# Fitting a nanobody to an IrrE-like domain

The surface this nanobody covers is a patch of helix, strand and loop on an IrrE N-terminal-like domain-containing protein from a Clostridiales bacterium. Acidic side chains lie there beside greasy ones.

Target: MTVLAEMYETAYLNDIVVDCVKLHKTASLSLMDDDGDCFIALDPYRLGSEQNEVLQIAHELGHCMTGSFYNRYSSLNCISQKEYRADKWAVHKLIPFSELQRAFSEGVVDRWELAERFAVTEAFMETALHVYRREGLLRD

Starting nanobody: QVQLVESGGGLVRTGGSLRLSCAASGSFLSSHNVKWYRQAPGLQREWIATIFYNGSTIYASSVEGRFTGSRENEETVYLYLNNLEPEDTAVYYCEVRDVYDRRTYWGQGTQVTVSS

This is the structural model for those sequences.
């Protein structure tokens, strides 16, 4: 099963609705209703690639699976914390720490090599390394 | 057919704690998300928590920080109610949406009463 298919399966198994719609300023978004049901919107014209589609879905699933939602009145600190929680979920899903350690033991250590190994962008790999350092699992 | 059984409700003083259980036969719950709702007299049923099959949890703002959901075994999902207030008085229900048979299952409910 591809990673992309795995992301859609995760949404389905968790009763999370994913719709393709035109979005004004972003490639994806998520929201939660008063019954705790989560909805993800993807803009197919802004996704650009299968790789980015995986990363966008994983990020929005992170919001859904951690309840990390905010609104226009939220403080910048609150927004940052909620976004970090969503990113952490996506990182744990796409780059499990045990797989990252295995890559290190095989000599894959540069960010571009790691990004290629995990089929993610270098930016996402940088986020992943930040998450694991903040969790105390990695040192500089 | 799946039957859900809630238990653990009761009468408790303000500030008290209770542990609610949602149980089903076998390992049914280990592969399904469990949602908790409550319904106070004269009010609509209110979602309060989701315990995902992988152990992740989310909460409504009205209970976040006071209630904790957990999976401690394959047959039962728990909801720990802490720092209870009279406004938490309600019948508490668990709900499961079964993706295999496309049905939503509810328990019969367990009464929680918080006295002053």
């Amino acid at each position: 099963m591809t990673v992309l298919a795995e992301m859609y399966e995760t949404a389905y198994l968790n009763d999370i609705v994913v719709d393709c719609v035109k979005l004004h300023k972003t490639a994806s978004l998520s929201l939660m209703d008063d019954d705790g049901d989560c909805f993800i919107a993807l803009d197919p014209y802004r996704l650009g690639s299968e790789q980015n589609e995986v990363l966008q879905i994983a990020h929005e699933l992170g919001h859904c699976m951690t309840g990390s939602f905010y609104n226009r009145y939220s403080s910048l600190n609150c927004i940052s914390q909620k976004e970090y929680r969503a990113d952490k979920w996506a990182v744990h899903k796409l780059i499990p720490f045990s797989e990252l350690q295995r890559a290190f033991s095989e000599g894959v250590v540069d960010r571009w090599e790691l990004a290629e190994r995990f089929a993610v962008t270098e930016a996402f790999m940088e986020t992943a390394l930040h998450v694991y350092r903040r969790e105390g699992l990695l040192r500089d | 057919q799946v039957q859900l059984v809630e238990s653990g409700g009761g009468l408790v003083r303000t500030g008290g704690s209770l542990r609610l259980s949602c149980a089903a036969s076998g390992s049914f719950l280990s592969s399904h998300n469990v949602k908790w709702y409550r319904q106070a007299p004269g009010l609509q049923r209110e979602w309060i928590a989701t315990i995902f099959y992988n152990g992740s949890t989310i909460y409504a703002s009205s209970v976040e920080g006071r209630f904790t959901g957990s999976r401690e075994n394959e047959e039962t999902v728990y909801l720990y109610l802490n720092n209870l207030e009279p406004e938490d008085t309600a019948v508490y229900y668990c709900e499961v949406r079964d993706v295999y048979d496309r049905r939503t299952y509810w328990g019969q409910g367990t009464q929680v009463t918080v006295s002053s």

Nobody has measured binding here: every structure and outcome is a computer prediction. Numbering is sequential along each chain, not by antibody convention. Each trial changes the nanobody that is the current lead and is compared with it.

## Trial 1

Is predicted binding worse or better with S31L/Y53Q? Better, so both changes carry forward. Position 31 in CDR1 has no steady contact either way, and CDR2's Gln53 gives up tyrosine's faint touch on target Asn14. The contacts don't explain the gain.

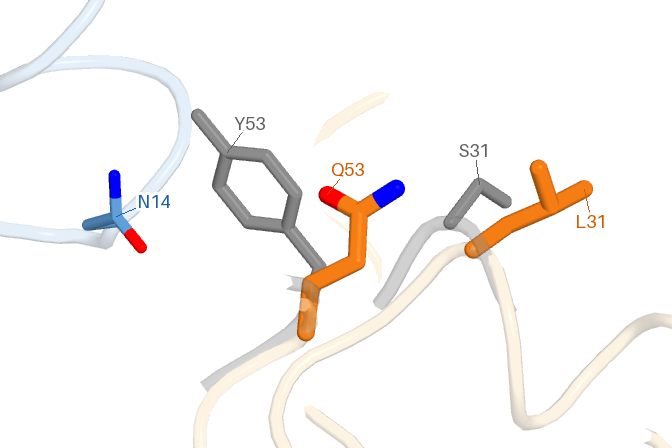
S31L/Y53Q near target Asn14, with old side chains gray, new ones orange and target residues blue. Throughout, dashed lines are the polar contacts of just the one model drawn; a bond that most other predictions lack is treated as absent in the text.

## Trial 2

Is N33H/V99K predicted to be the better binder? No, far worse, with no reliable pose. CDR1's Asn33 hydrogen-bonds to target Asn14, while CDR3's Val99 rests on target Leu13 and Asp15 and makes a backbone hydrogen bond to Tyr12. Histidine may spoil the first contact, or charged lysine the packing.

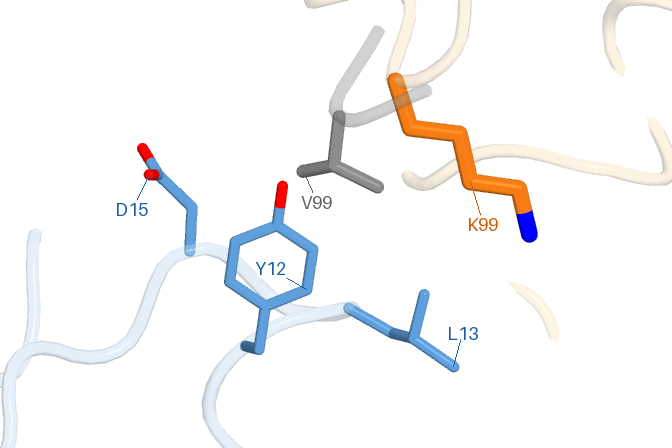
V99K overlaid on the lead's pose, beside target Tyr12, Leu13 and Asp15.

## Trial 3

Before we order T57A, is it expected to hurt binding? No, it helps, and joins the lead. Neither side chain at this CDR2 position steadily touches the target, so any benefit is presumably indirect.

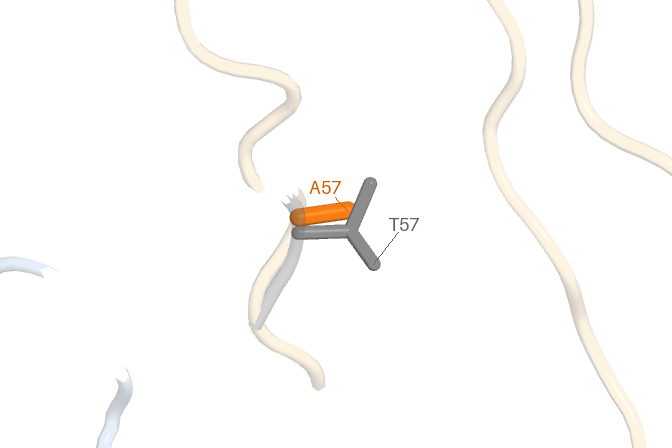
T57A, with no target residue close enough to draw.

## Trial 4

Is modelled binding worse or better with F52Y/I58R/R97S? Far worse, and no convincing pose emerges. In CDR2, Phe52 lies against target Met65, and Ile58 against target Met32, Thr66 and Gly67. CDR3's Arg97 forms salt bridges with target Asp15 and Asp37. The changes make the greasy contacts more polar and remove a complementary charge; any could contribute.

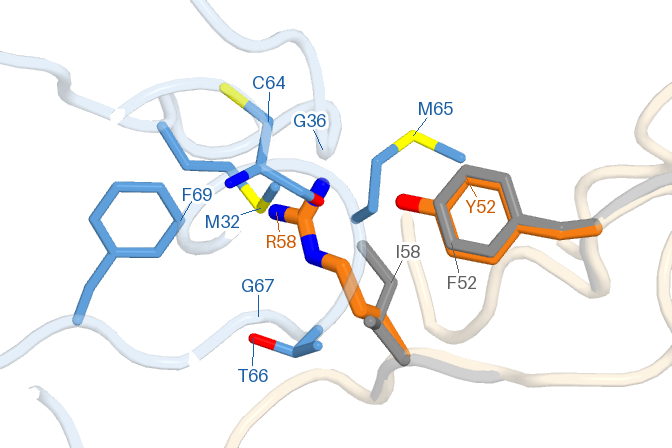
F52Y/I58R overlaid on the lead's pose, near target Met32, Met65, Thr66 and Gly67.

## Trial 5

Is S56G/I58V/R103K predicted to bind better? No, comparably, so the lead stays. Valine, one carbon shorter than isoleucine, keeps position 58 against target Met32, Thr66 and Gly67. Positions 56 in CDR2 and 103 in CDR3 have no steady contact before or after.

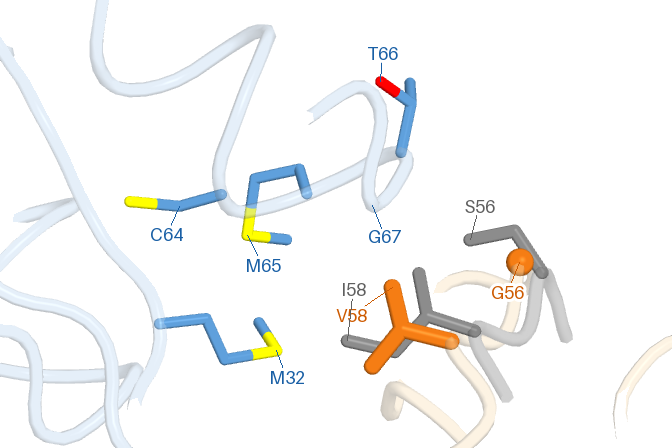
S56G/I58V near target Met32, Thr66 and Gly67.

## Trial 6

Should we expect K35D/F52S/V99I/R102Y to hurt binding? Yes, badly; the pose becomes uncertain. CDR1's Lys35 pairs with target Asp37 and hydrogen-bonds to the backbone of target Asp35, so an acid here probably meets repulsion. The variant also loses Phe52's ring, enlarges Val99 and replaces CDR3's Arg102, a hydrogen-bond partner of target Tyr12, so blame cannot be assigned.

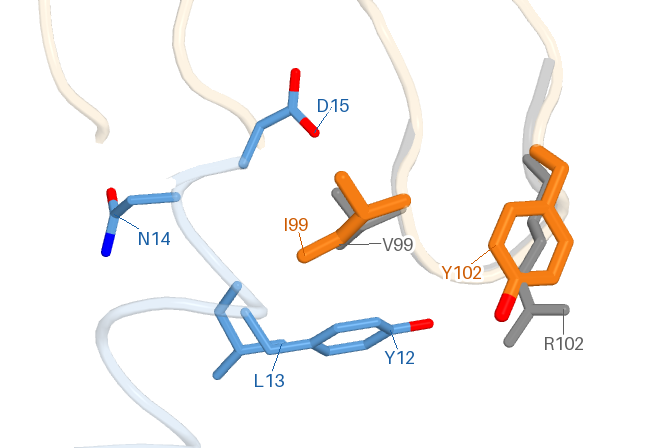
V99I/R102Y overlaid on the lead's pose, beside target Tyr12, Leu13 and Asp15.

## Trial 7

Is predicted binding worse or better with H32N/S56G/D101T? Better, and all three are kept. These positions, one in each CDR, make no steady contact, but their neighbors adjust. Asn33 switches to target Asn14's backbone, Phe52 gains packing on that residue, and framework Tyr37 hydrogen-bonds to target Asp35. Arg97 lets go of target Asp37, and Tyr100 loosens from target Leu13. Removing an acid may suit this acidic surface, though that change is not isolated.

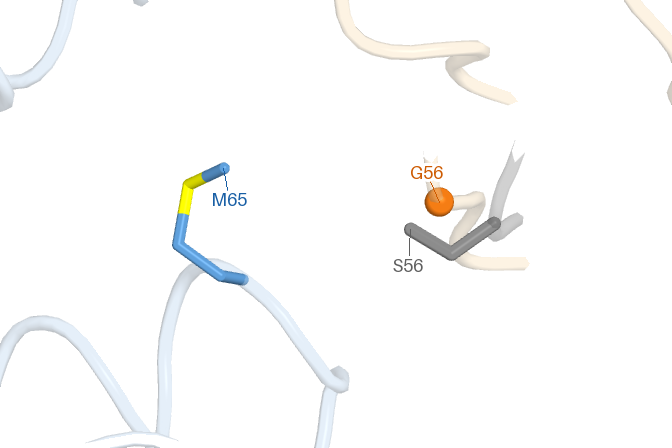
S56G near target Met65.

## Trial 8

Is N33S/R97S/Y100F predicted to be the better binder? No, far worse, without a dependable pose. CDR3's Tyr100 only grazes target Leu13, so the serines are likelier causes: they shorten Asn33's reach toward target Asn14 and remove Arg97's salt bridge with target Asp15.

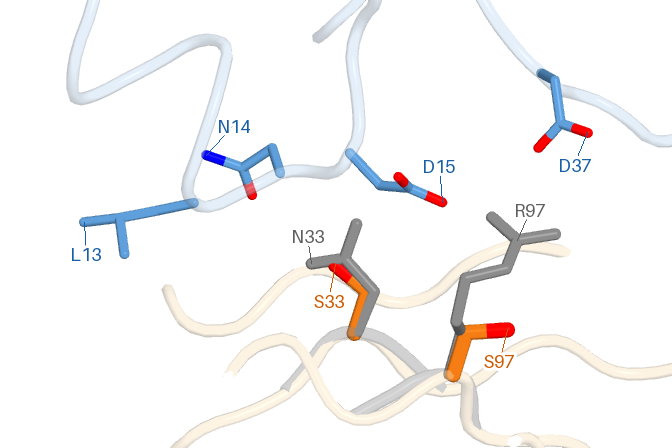
N33S/R97S overlaid on the lead's pose, near target Asn14, Asp15 and Asp37.

## Trial 9

Before we order T50I, is it expected to hurt binding? Yes, severely, leaving no reliable pose. CDR2's Thr50 only brushes target Gly36. Isoleucine swaps its hydroxyl for more hydrocarbon, which may be unwelcome beside polar backbone.

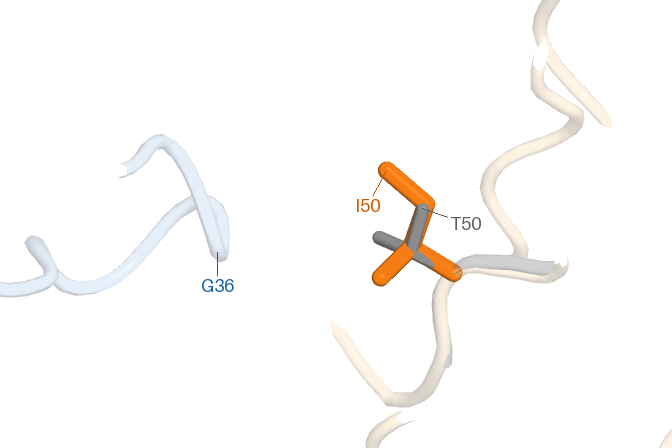
T50I overlaid on the lead's pose, beside target Gly36.

## Trial 10

Is modelled binding worse or better with N33F/F52W/R102W? Far worse; the nanobody finds no clear placement. Phenylalanine cannot make Asn33's hydrogen bond to target Asn14, and tryptophan may crowd Phe52's spot against target Asn14 and Met65. Arg102, now paired with target Asp15, also loses its charge.

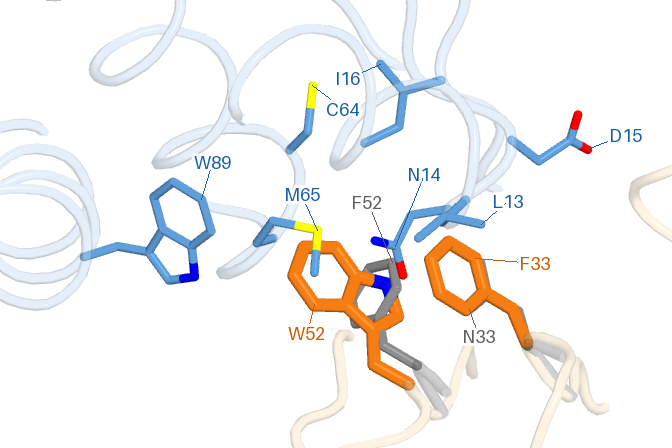
N33F/F52W overlaid on the lead's pose, near target Asn14, Asp15 and Met65.

## Trial 11

Is N33S/F52G/Q53H/A57Y predicted to bind better? No, far worse. The nanobody shifts, and none of the four positions keeps a steady hold on the target's Leu13, Asn14 or Met65. Tyr37's bond to target Asp35 and Val99's packing on target Tyr12 also go. Losing Phe52's ring is one plausible cause.

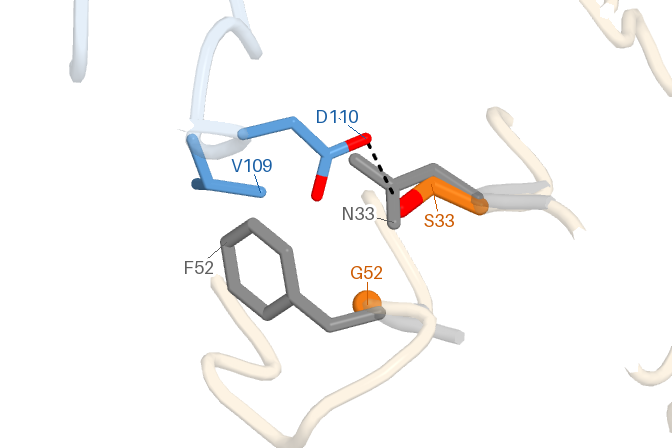
N33S/F52G near target Val109 and Asp110, with the lead overlaid on the variant's pose.

## Trial 12

Should we expect T50W/V99G/R102L to hurt binding? Yes, greatly, and no trustworthy pose remains. Position 50 again turns hydrophobic beside target Gly36. Glycine removes Val99's packing on target Tyr12 and Leu13, and leucine cannot replace Arg102's salt bridge with target Asp15.

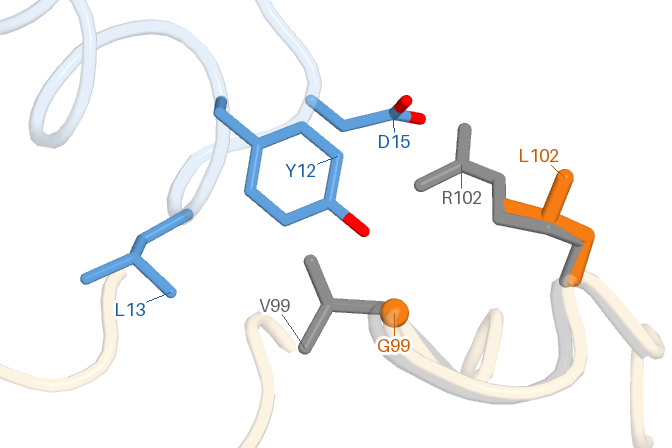
V99G/R102L overlaid on the lead's pose, beside target Tyr12, Leu13 and Asp15.

## Trial 13

Is predicted binding worse or better with Q53E/V99I/Y100L/R102Q? Far worse, with a shifted pose. Ile99 still meets target Leu13 but loses Tyr12, Gln102 cannot keep the salt bridge to target Asp15, and positions 53 and 100 lose their light contacts. Asn33 and Phe52 release target Asn14, and Tyr37 releases target Asp35. A more negative nanobody may suit this acidic patch poorly.

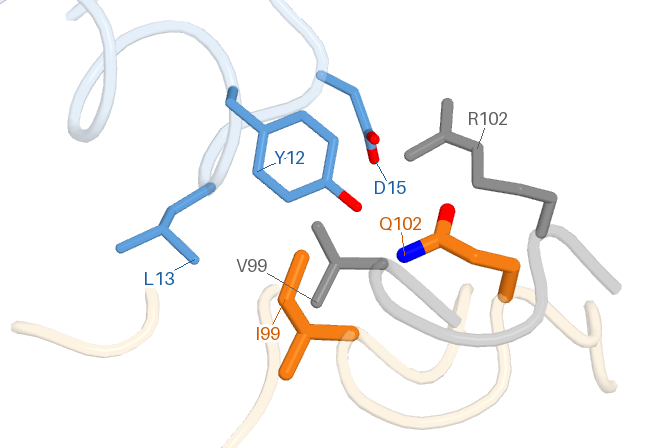
V99I/R102Q beside target Tyr12, Leu13 and Asp15.

## Trial 14

Is N33R/T50K/N54R/Y100K predicted to be the better binder? Yes, and all four enter the lead. Arg33 lies along target Asn14 and forms a salt bridge with Asp15. Lys50 now supplies the hydrogen bond to target Asn14's backbone, while CDR2's Arg54 reaches target Glu9, which the asparagine did not. Lys100 makes no steady contact.

Framework Trp47 gains packing on target Asp34, and Gln53 a backbone hydrogen bond to target Asn14, though Ile58 leaves target Met32. Long, positive side chains seem to complement this surface, but the credit belongs to the set.

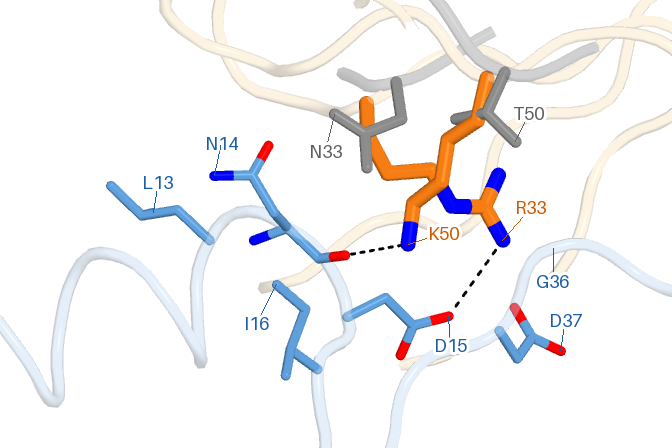
N33R/T50K near target Asn14, Asp15 and Gly36.

## Trial 15

Before we order A57F, is it expected to hurt binding? Yes, considerably. Ala57 skims target Met65, yet the ring finds no steady contact. Lys50 moves from target Asn14's backbone to Gly36's, Gln53 leaves target Leu13, and Arg54 loses target Glu9. Bulk here may displace CDR2, consistent with alanine outperforming threonine and with tyrosine's presence in trial 11.

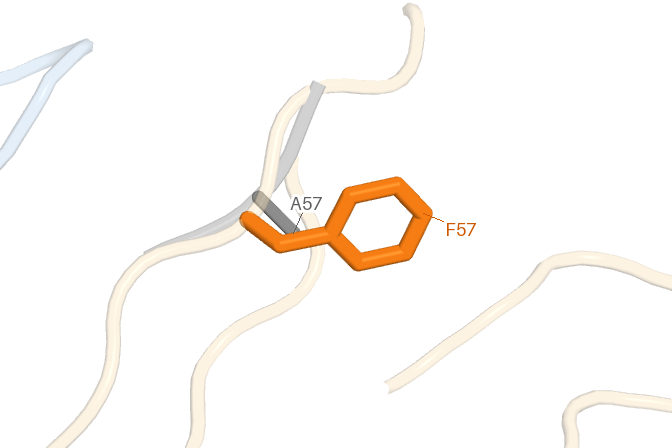
A57F, with no target residue close enough to draw.

## Trial 16

Is modelled binding worse or better with F52Y? Worse. Tyrosine keeps the packing on target Asn14 and Met65 and adds contact with Cys64, including a hydrogen bond to its backbone. However, Lys50, Gln53 and Arg54 lose the same contacts as in trial 15. The new bond apparently costs its neighbors more than it returns.

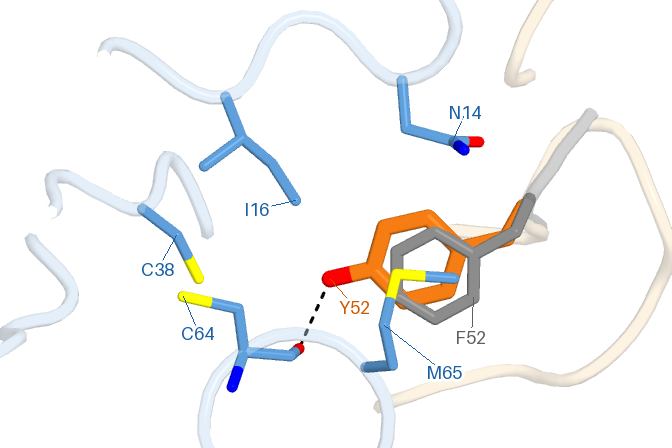
F52Y near target Asn14, Cys64 and Met65.

## Trial 17

Is R97K predicted to bind better? No, about the same, so arginine stays. Lysine keeps the salt bridge with target Asp15 and also rests against it, suggesting that either positive side chain serves.

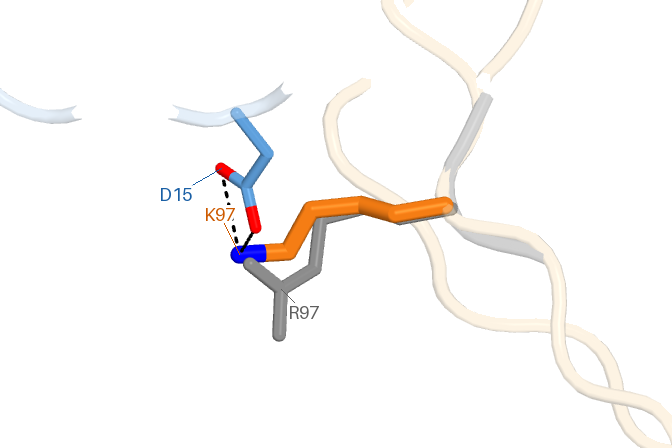
R97K beside target Asp15.

## Trial 18

Should we expect R33N/K35D/I58W/R97E to hurt binding? Yes, heavily, with no credible pose. Three positive partners of target Asp15 and Asp37 disappear, two becoming acids that probably repel them. Tryptophan may also overfill Ile58's place against target Thr66 and Gly67.

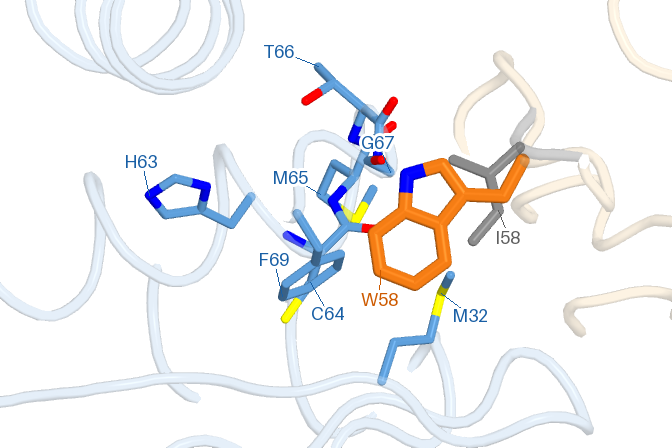
I58W overlaid on the lead's pose, near target Met32, Thr66 and Gly67.

## What this target wants

The best design comes from trial 14. It is predicted to bind far better than the start, with a confidently modelled interface.

Final nanobody: QVQLVESGGGLVRTGGSLRLSCAASGSFLSLNRVKWYRQAPGLQREWIAKIFQRGGAIYASSVEGRFTGSRENEETVYLYLNNLEPEDTAVYYCEVRDVKTRRTYWGQGTQVTVSS

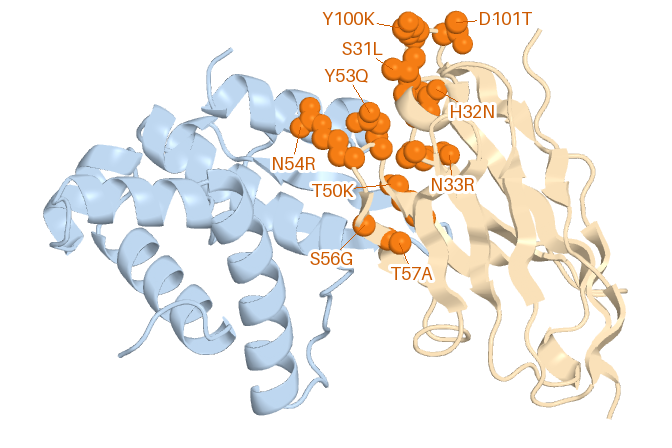
The final complex, with the target pale blue, the nanobody pale orange and side chains changed from the start as orange spheres.

The predictions favor positive side chains facing the target's acids: Arg33, Arg102 and arginine or lysine at 97 around target Asp15, Lys35 at target Asp37, and Arg54 at target Glu9. Lys50 and Gln53 add hydrogen bonds to target Asn14, while framework Tyr37 and Trp47 hold the region around target Asp35.

For packing, they favor phenylalanine at 52 against target Asn14 and Met65, valine at 99 against target Tyr12 and Leu13, and isoleucine or valine at 58 against target Thr66 and Gly67. Position 57 does best small.

Single changes argue against isoleucine at 50, tyrosine at 52 and phenylalanine at 57. Less certainly, since the evidence comes from combined changes, the predictions disfavor removing or reversing the positive charges that meet the target's aspartates.